# Shaping an antibody interface with PqqD

A proline at the very end of the target chain marked one edge of this site on the bacterial pyrroloquinoline quinone biosynthesis peptide chaperone PqqD. The binder was an antibody Fv. Every structure and outcome here was computed, and none was measured.

Target sequence: MEISPVPNDGAAADPAATPRPTPPAVPPSGHPALSRHVRMRFDRTRERYVLLGPESVIVLNPTGADILGLCDGQRTVSDVAAELQGRYDRVVDDEVATFLARLVANRCVEIDDGP

Starting binder: VH: QVQLVQSGAEVKKPGSSVKVSCKASGYTISDYPLHWVRQAPGQGLEWIGYIDLGADRTEYNQKFKDKATITADESTNTAYMELSSLRSEDTAVYYCARLERKESYWGQGTLVTVSS VL: DIQMTQSPSTLSASVGDRVTITCSASSSVSNLHWYQQKPGKAPKLLIYTASYLASGVPARFSGSGSGTEFTLTISSLQPDDFATYYCHQLYLYPWTFGQGTKVEVK

This is the structural model for those sequences.
Amino acid sequence: MEISPVPNDGAAADPAATPRPTPPAVPPSGHPALSRHVRMRFDRTRERYVLLGPESVIVLNPTGADILGLCDGQRTVSDVAAELQGRYDRVVDDEVATFLARLVANRCVEIDDGP
Amino acid sequence: QVQLVQSGAEVKKPGSSVKVSCKASGYTISDYPLHWVRQAPGQGLEWIGYIDLGADRTEYNQKFKDKATITADESTNTAYMELSSLRSEDTAVYYCARLERKESYWGQGTLVTVSS
Amino acid sequence: DIQMTQSPSTLSASVGDRVTITCSASSSVSNLHWYQQKPGKAPKLLIYTASYLASGVPARFSGSGSGTEFTLTISSLQPDDFATYYCHQLYLYPWTFGQGTKVEVK
């Protein structure tokens, strides 16, 4: 399964599929981090970064790997977007938020919304 | 419970290199990013960079990109920072630190002295 | 890079004094911490996210501010509080510290 930071990207892997519902929004002030026991690793066979969970493997595109590389539990969702905006020289707020929302739904990311 | 124990002080000649170790206990080093910070004598703190084994990421302050190399060994729960081409201005105390939002855990520091 | 400037650089005070240290950022930051450091020791986290006390930190310490201006206050200075204090922005890489404020015996 591949998850990428594109708007409504669930249709990218299945052109016959109906548009899937947008995941619940993540708070911009939340502090995202990889869930406990989920690791991001480079898979030489796929030539892609993957998320390794206890019972699952999720393949990432380069932008997804960049987003998750910044998810250290200290940065907010807004901070991650700001860092990548500087790196990519374009606005990425919606892409970051949508991608993280899907990973929260897949239990690969946890967001601490407390102070 | 969480402890970061660093290797001992080093005295080095200009042009040489040094590798500082930081052994973690009380947690698995791949679960949290580990940062390196230096403090020159009588000076403030400078962030060098970090390693995040869980995310397979290493990031550097651009000032130190050609000076420092940060690595880690999950099997020994130990992080390392190597400083190359040492100069007198690299003389400093070097700290490893786990910098959480609500807590911080610091090593005791490693003094690296570069003198002729 | 976001430059952090502390004021004053050195402060002479007596036990019981109210101490105020300021930190100014060159651009807005959403994440700022305060550290205390004593000679020969690693820094210790005092205040996280501008205004929240870290675990085990006495209530005489408080932090305030947002955007570009931040303040650390010690309401009644104690002998244990003579130290150097640093602000630290964790908003954008490279993470940067203020130059430090040394609080010393008057």
């Amino acid at each position: 399964m591949e998850i990428s930071p594109v708007p409504n990207d669930g249709a990218a892997a299945d052109p016959a599929a109906t548009p899937r519902p947008t995941p619940p929004a993540v708070p911009p002030s939340g502090h995202p981090a990889l869930s406990r026991h989920v690791r991001m690793r480079f898979d030489r066979t796929r030539e892609r970064y993957v998320l390794l969970g206890p019972e699952s493997v999720i393949v990432l595109n380069p932008t997804g790997a960049d987003i998750l590389g910044l998810c250290d539990g200290q940065r907010t969702v807004s901070d991650v977007a700001a860092e990548l905006q500087g790196r990519y020289d374009r606005v990425v707020d919606d892409e970051v938020a949508t991608f993280l929302a899907r990973l929260v739904a897949n239990r690969c990311v946890e967001i601490d919304d407390g102070p | 419970q969480v402890q970061l124990v660093q290797s001992g002080a080093e005295v080095k000649k200009p042009g040489s290199s040094v590798k500082v170790s930081c052994k973690a206990s009380g947690y698995t080093i791949s679960d949290y990013p580990l940062h390196w910070v230096r403090q020159a004598p009588g000076q403030g703190l400078e962030w060098i960079g970090y390693i995040d084994l869980g995310a397979d990421r290493t990031e550097y302050n651009q000032k130190f990109k050609d000076k420092a190399t940060i690595t880690a060994d999950e099997s020994t729960n130990t992080a390392y920072m190597e400083l190359s081409s040492l100069r007198s201005e690299d003389t400093a105390v070097y700290y490893c630190a786990r910098l959480e939002r609500k807590e911080s855990y610091w090593g005791q520091g490693t003094l690296v002295t570069v003198s002729s | 890079d976001i430059q952090m400037t502390q004021s004053p650089s050195t402060l002479s005070a007596s036990v019981g004094d109210r101490v105020t240290i300021t930190c100014s950022a060159s651009s807005s930051v959403s994440n700022l911490h305060w550290y205390q450091q004593k000679p020969g020791k690693a820094p210790k986290l005092l205040i996280y996210t501008a205004s929240y006390l870290a675990s085990g930190v006495p209530a005489r310490f408080s932090g305030s501010g947002s955007g570009t201006e931040f303040t650390l206050t010690i309401s009644s200075l104690q002998p244990d509080d003579f130290a150097t204090y640093y602000c630290h922005q964790l908003y954008l890489y490279p993470w940067t510290f203020g130059q430090g404020t040394k609080v010393e015996v008057k």

Numbering runs sequentially along each chain. Binder residues are labelled heavy or light, and all others belong to the target. Each design was built on and compared with the best so far, called the working design.

## Design 1: heavy R57M/E100N

Heavy Arg57, in CDR-H2, lay against Met40 and Gly69, hydrogen-bonded to the Ala65 backbone and formed a salt bridge with Asp66. Heavy Glu100, in CDR-H3, grazed Gln74. Replacing both was predicted to destabilize the complex. No reliable pose emerged, but methionine could not have supplied arginine's polar contacts.

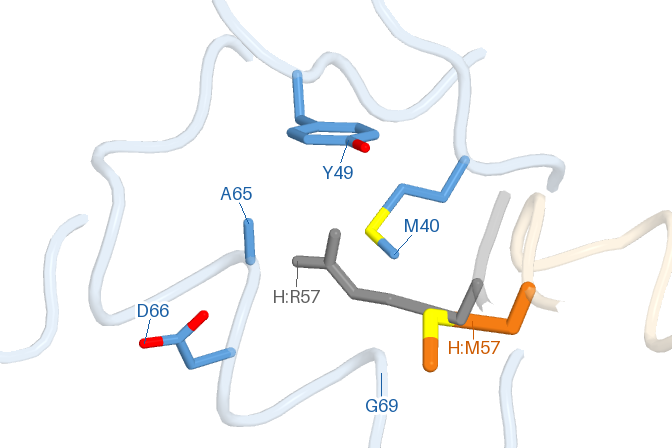
Heavy R57M, with the old side chain gray, the new one orange, and target Met40, Ala65, Asp66 and Gly69 blue. These views use one predicted model apiece and draw its polar contacts as dashes; the description keeps to bonds found in a majority of the models.

## Design 2: heavy R57M, light W95Y

The same methionine came with a replacement of light Trp95, which brushed Asp72 and Gln74 from CDR-L3. The prediction was a less stable complex. Its geometry was uncertain, and neither replacement could be blamed alone.

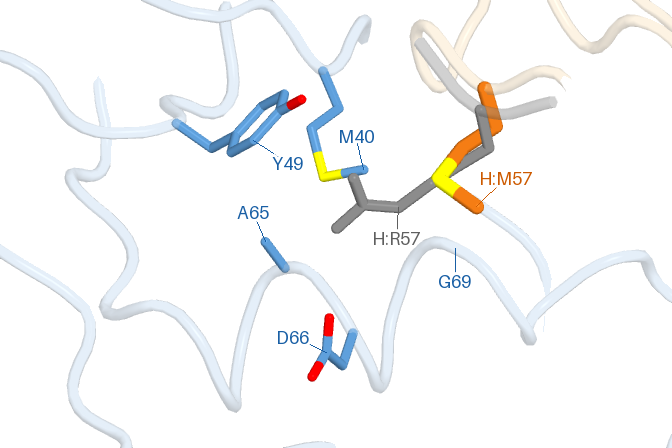
Heavy R57M near target Tyr49, Ala65 and Asp66.

## Design 3: heavy A55W/D56F

In CDR-H2, heavy Ala55 lightly touched Leu34, Met40, Leu68 and Gly69, while heavy Asp56 rested on Tyr49. Two aromatic replacements were predicted to destabilize the complex severely. Crowding was plausible, although no dependable structure showed it.

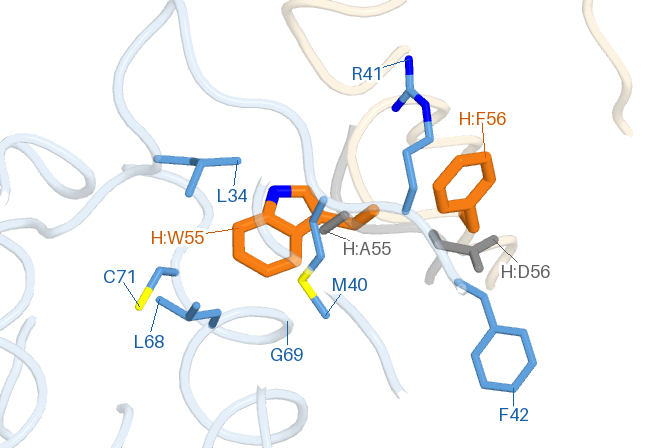
Heavy A55W/D56F among target Leu34, Met40, Arg41 and Leu68.

## Design 4: light Y52F

Light Tyr52, in CDR-L2, lay against the terminal Pro115. Removing its hydroxyl lowered predicted stability and left the pose unresolved. Since phenylalanine retains the ring, that packing contact did not explain the loss.

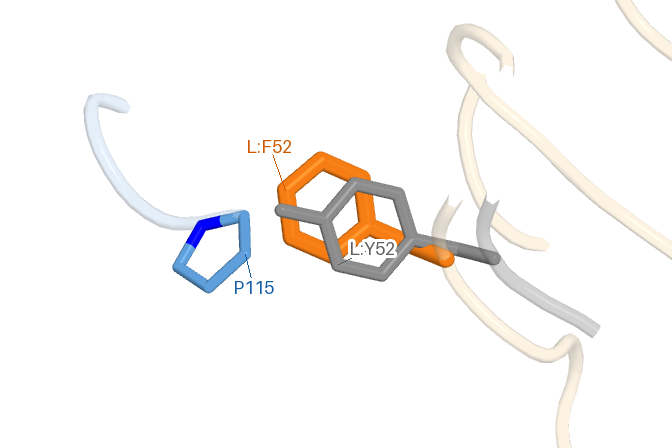
Light Y52F beside target Pro115.

## Design 5: light Y91S

Light Tyr91, in CDR-L3, leaned on Asp79. Serine was predicted to stabilize the complex and was carried forward. It made no steady contact itself, but heavy Lys102 gained a hydrogen bond to the Pro115 backbone as some other heavy-chain contacts lapsed. Removing a bulky ring beside a carboxylate may have let the interface resettle.

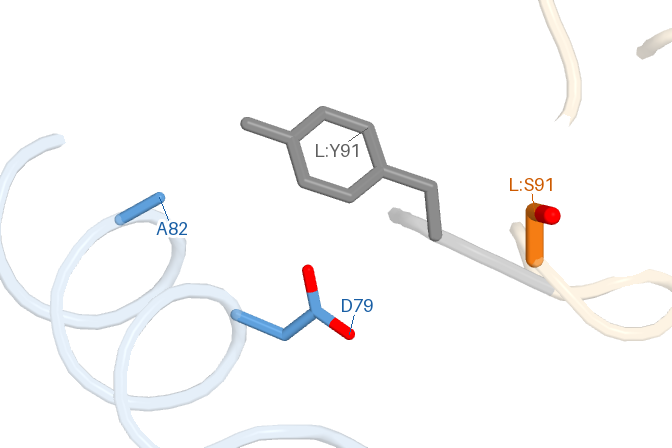
Light Y91S near target Asp79 and Ala82.

## Design 6: heavy R101Y, light L90Y

Heavy Arg101, in CDR-H3, touched His31, paired with Asp112 and hydrogen-bonded to the Gly114 backbone. Light Leu90, in CDR-L3, met Gln74. The two tyrosines were predicted to destabilize the complex greatly. No trustworthy pose remained, and removal of the salt bridge was one likely contributor.

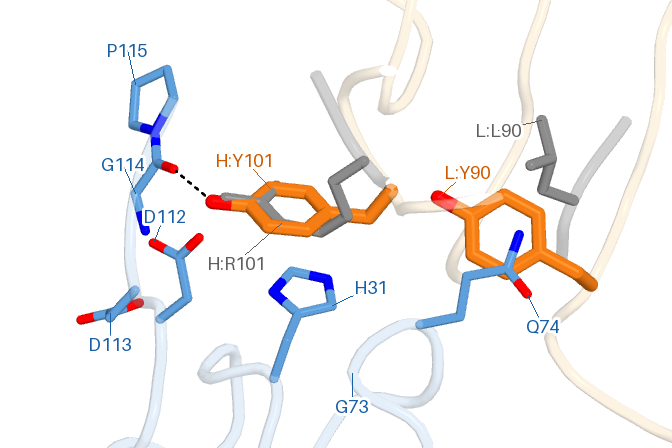
Heavy R101Y and light L90Y with target His31, Gln74, Asp112 and Gly114.

## Design 7: heavy L99S/K102L

Within CDR-H3, the heavy Leu99 backbone hydrogen-bonded to Gln74, and heavy Lys102 touched Pro115 and bonded to its backbone. Predicted stability fell sharply on replacing both. The pose was uncertain, leaving an altered loop shape or lost charge near the target's terminus as possible causes.

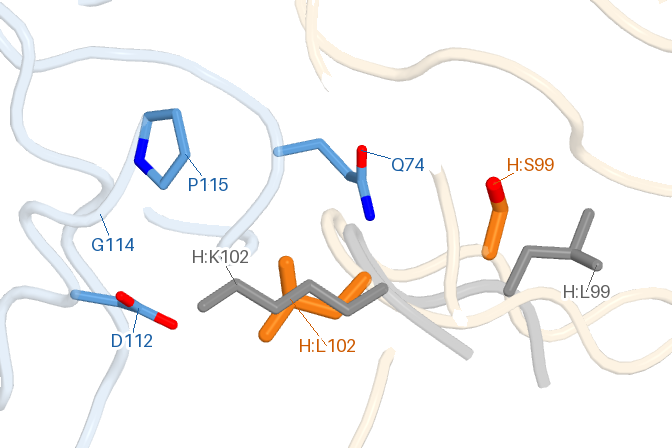
Heavy L99S/K102L with target Gln74, Asp112 and Pro115.

## Design 8: heavy G54K, light Y93F

Heavy Gly54, in CDR-H2, shared a backbone hydrogen bond with Met40. Light Tyr93, in CDR-L3, bonded to Asp72 and lay against Arg75. Together the replacements were predicted to stabilize the complex, and both were kept.

The lysine preserved the Met40 bond, added a backbone bond to Arg41, and reached Leu34, packing there and bonding to its backbone. The phenylalanine stayed on Arg75, its backbone bonding to Glu83. The lysine's reach probably helped, though its share was not isolated.

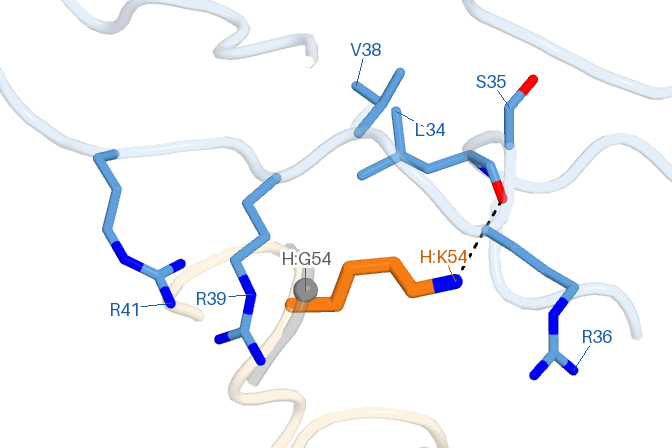
Heavy G54K beside target Leu34, Ser35, Arg36 and Arg41.

## Design 9: heavy R57M, light S91K

Heavy Arg57 now bonded to the Ala65 backbone and touched Gly69, while light Ser91 skimmed Asp79. This pair of replacements was predicted to destabilize the complex. Methionine kept only the Gly69 contact, and lysine hardly engaged Asp79, so the lost hydrogen bond apparently went uncompensated.

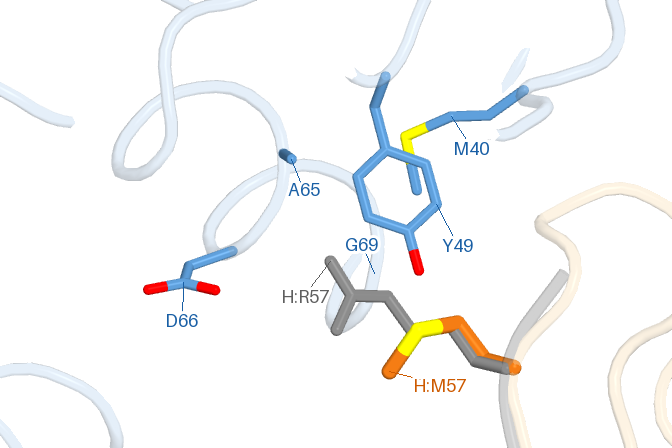
Heavy R57M near target Ala65 and Gly69.

## Design 10: heavy R57K

Heavy Arg57, contacting Ala65 and Gly69, was replaced alone. Lysine made the modelled complex less stable. It retained Gly69 packing but lost the Ala65 bond and approached the like charge of Arg87. This suggested that arginine's reach and hydrogen-bonding geometry mattered beyond its charge.

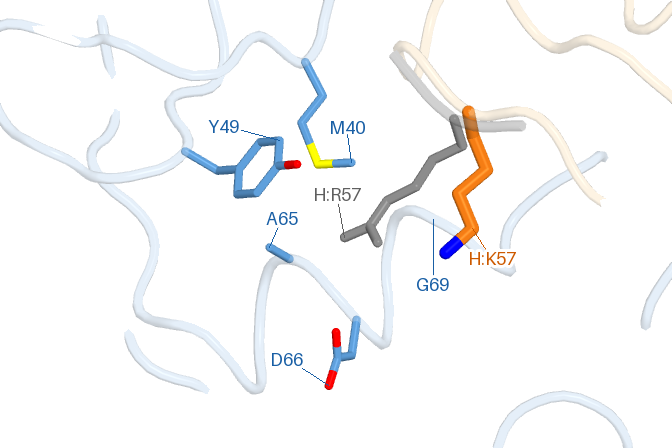
Heavy R57K near target Ala65, Asp66 and Gly69.

## Design 11: heavy Y50F/L53A

In CDR-H2, heavy Tyr50 hydrogen-bonded to Arg75, and the heavy Leu53 backbone to Arg41. Trimming both was predicted to destabilize the complex. Alanine kept the backbone bond, whereas phenylalanine only grazed Gly69 and Arg75. The missing hydroxyl was therefore a suspect, though untested alone.

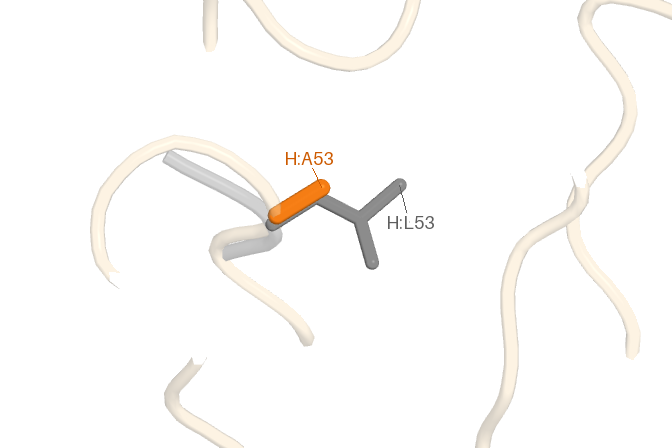
Heavy L53A, with no target residue near enough to be drawn.

## Design 12: light L90R

Light Leu90 had only glancing contact with Gln74 and Asp79. Arginine left predicted stability essentially unchanged and was not adopted. It hydrogen-bonded to Gln74, but heavy Glu74, in the framework, lost its salt bridge with Arg39, perhaps cancelling the gain.

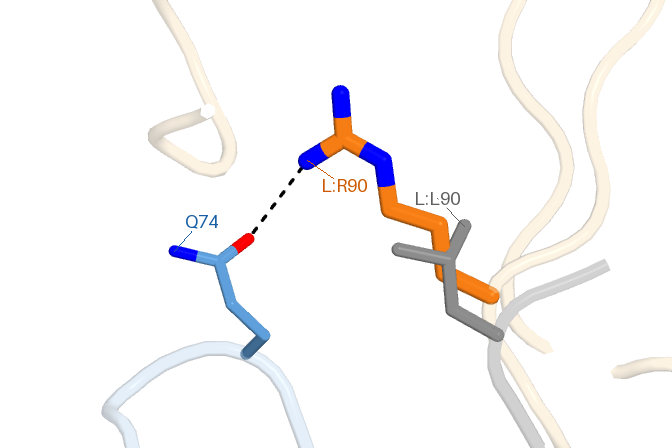
Light L90R beside target Gln74.

## Design 13: heavy K54F, light F93E

Heavy Lys54 engaged Leu34, Met40 and Arg41, and light Phe93 met Arg75 and Glu83. Destabilization was predicted when both were replaced. The new phenylalanine lay on Leu34 and Arg39 without the lysine's hydrogen bonds. The glutamate formed a salt bridge with Arg75 but sat near the negative Glu83. Either cost could have outweighed the new bridge.

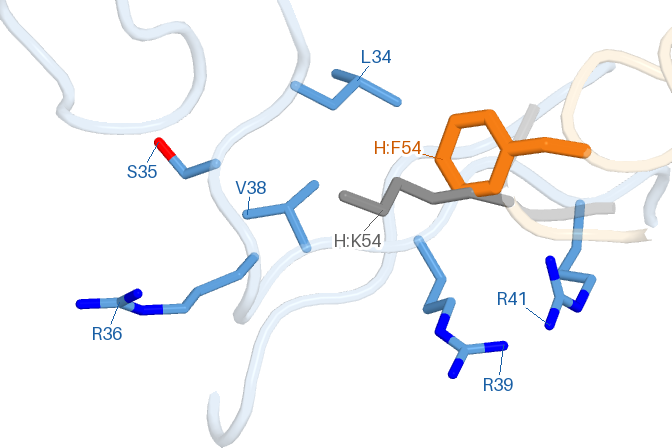
Heavy K54F beside target Leu34, Arg39 and Arg41.

## Design 14: heavy D56E, light S91N

Heavy Asp56 loosely bordered Met40, Arg41, Phe42 and Tyr49, and light Ser91 scarcely reached Asp79. Enlarging both was predicted to destabilize the complex. Glutamate settled against Arg41 and asparagine bonded to Asp79, so the contacts offered no explanation.

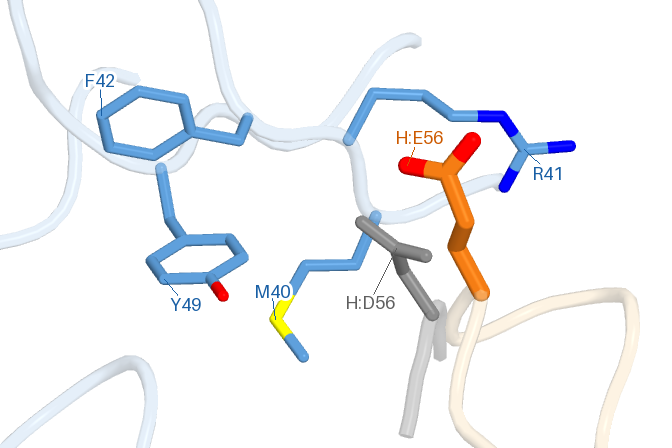
Heavy D56E among target Met40, Arg41, Phe42 and Tyr49.

## Design 15: heavy A55L/E100I

Heavy Ala55 still only brushed Leu34, Met40, Leu68 and Gly69, while the heavy Glu100 backbone bonded to Gln74. These replacements were predicted to stabilize the complex and entered the working design. Leucine packed against Leu34, Gly69 and Asp72, whereas isoleucine gave up the Gln74 bond. Leucine plausibly filled spare room, but removing a negative charge from CDR-H3 may also have helped.

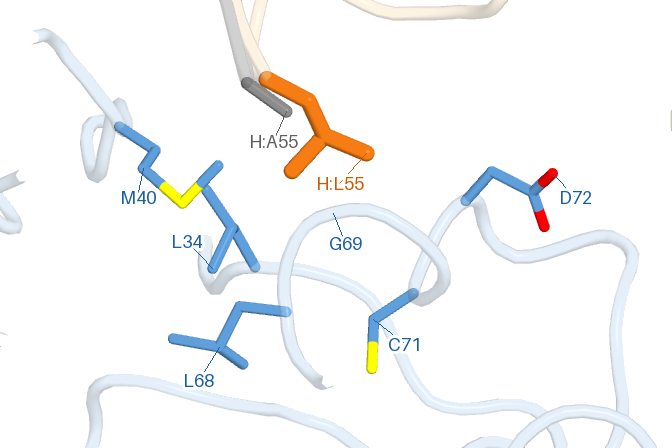
Heavy A55L among target Leu34, Met40, Gly69 and Asp72.

## Design 16: heavy P33D

Heavy Pro33, in CDR-H1, rested against Asp72. With aspartate there, the computed complex was destabilized. The two carboxylates sat close together, and heavy Tyr50 lost its bonds to Asp72 and Arg75. Repulsion probably disturbed this polar network.

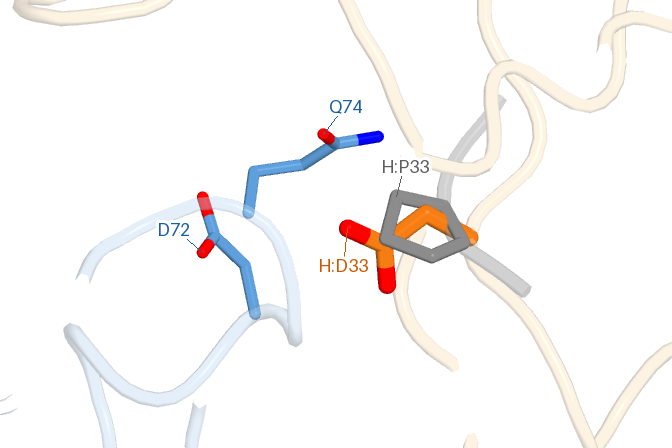
Heavy P33D near target Asp72 and Gln74.

## Design 17: heavy D31N, light W95Y

Heavy Asp31, in CDR-H1, had no persistent target contact, and light Trp95 lay against Gln74 and Arg75. The pair was predicted to stabilize the complex, and both replacements were retained. Asparagine remained unengaged, while tyrosine kept Arg75 packing and hydrogen-bonded to Asp72 and Arg75. Its hydroxyl seemed suited to these charged partners, although the asparagine may have contributed indirectly. The same tyrosine had accompanied a loss in design 2, in a different background and alongside heavy R57M.

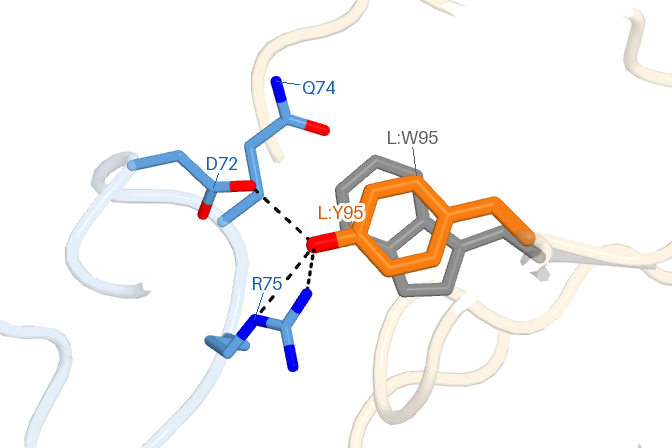
Light W95Y beside target Asp72, Gln74 and Arg75.

## Design 18: heavy R57K, light F93Y

Heavy Arg57 now bonded to Tyr49 and the Ala65 backbone and touched Gly69. Light Phe93 contacted Leu70, Arg75 and Glu83. Replacing both made little difference to predicted stability, so the working design stood. Tyrosine reproduced the ring's contacts, and lysine bonded to the Gly69 backbone, possibly supplying compensation that it had lacked in design 10.

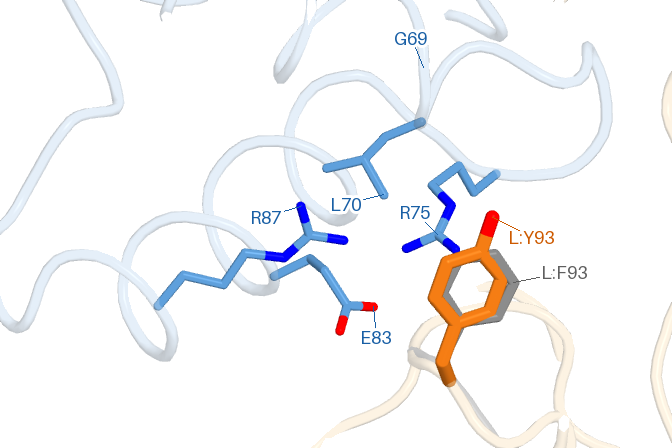
Light F93Y among target Leu70, Arg75 and Glu83.

## The resulting binder

Design 17 was the best overall, carrying heavy D31N/G54K/A55L/E100I and light Y91S/Y93F/W95Y. Its complex was predicted to be far more stable than the starting one, and its interface was modelled with confidence.

Final sequence: VH: QVQLVQSGAEVKKPGSSVKVSCKASGYTISNYPLHWVRQAPGQGLEWIGYIDLKLDRTEYNQKFKDKATITADESTNTAYMELSSLRSEDTAVYYCARLIRKESYWGQGTLVTVSS VL: DIQMTQSPSTLSASVGDRVTITCSASSSVSNLHWYQQKPGKAPKLLIYTASYLASGVPARFSGSGSGTEFTLTISSLQPDDFATYYCHQLSLFPYTFGQGTKVEVK

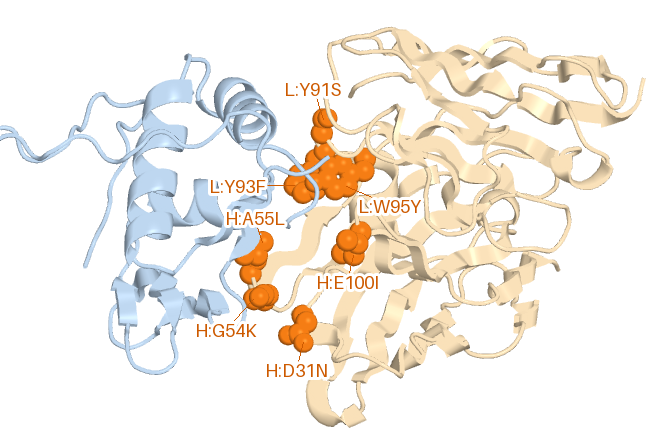
The whole final complex, with the target pale blue, the binder pale orange and the replaced side chains as orange spheres.

## What PqqD wanted from a binder

In CDR-H2, the predictions favored lysine at heavy 54 to reach the backbone from Leu34 to Arg36, and a medium aliphatic side chain at heavy 55. They also favored tyrosine at heavy 50 beside Asp72 and arginine at heavy 57 for Tyr49 and Ala65. Near the target's terminus, they supported keeping heavy Arg101 paired with Asp112 and light Tyr52 against Pro115.

In CDR-L3, they favored a small residue at light 91, an aromatic ring at light 93 against Arg75, and tyrosine at light 95 linking Asp72 and Arg75. Many of these preferences came from paired replacements and were less certain individually.

The predictions argued against acidic side chains beside Asp72 or Glu83, paired aromatics at heavy 55 and 56, and trading hydrogen-bonding basic residues for nonpolar ones.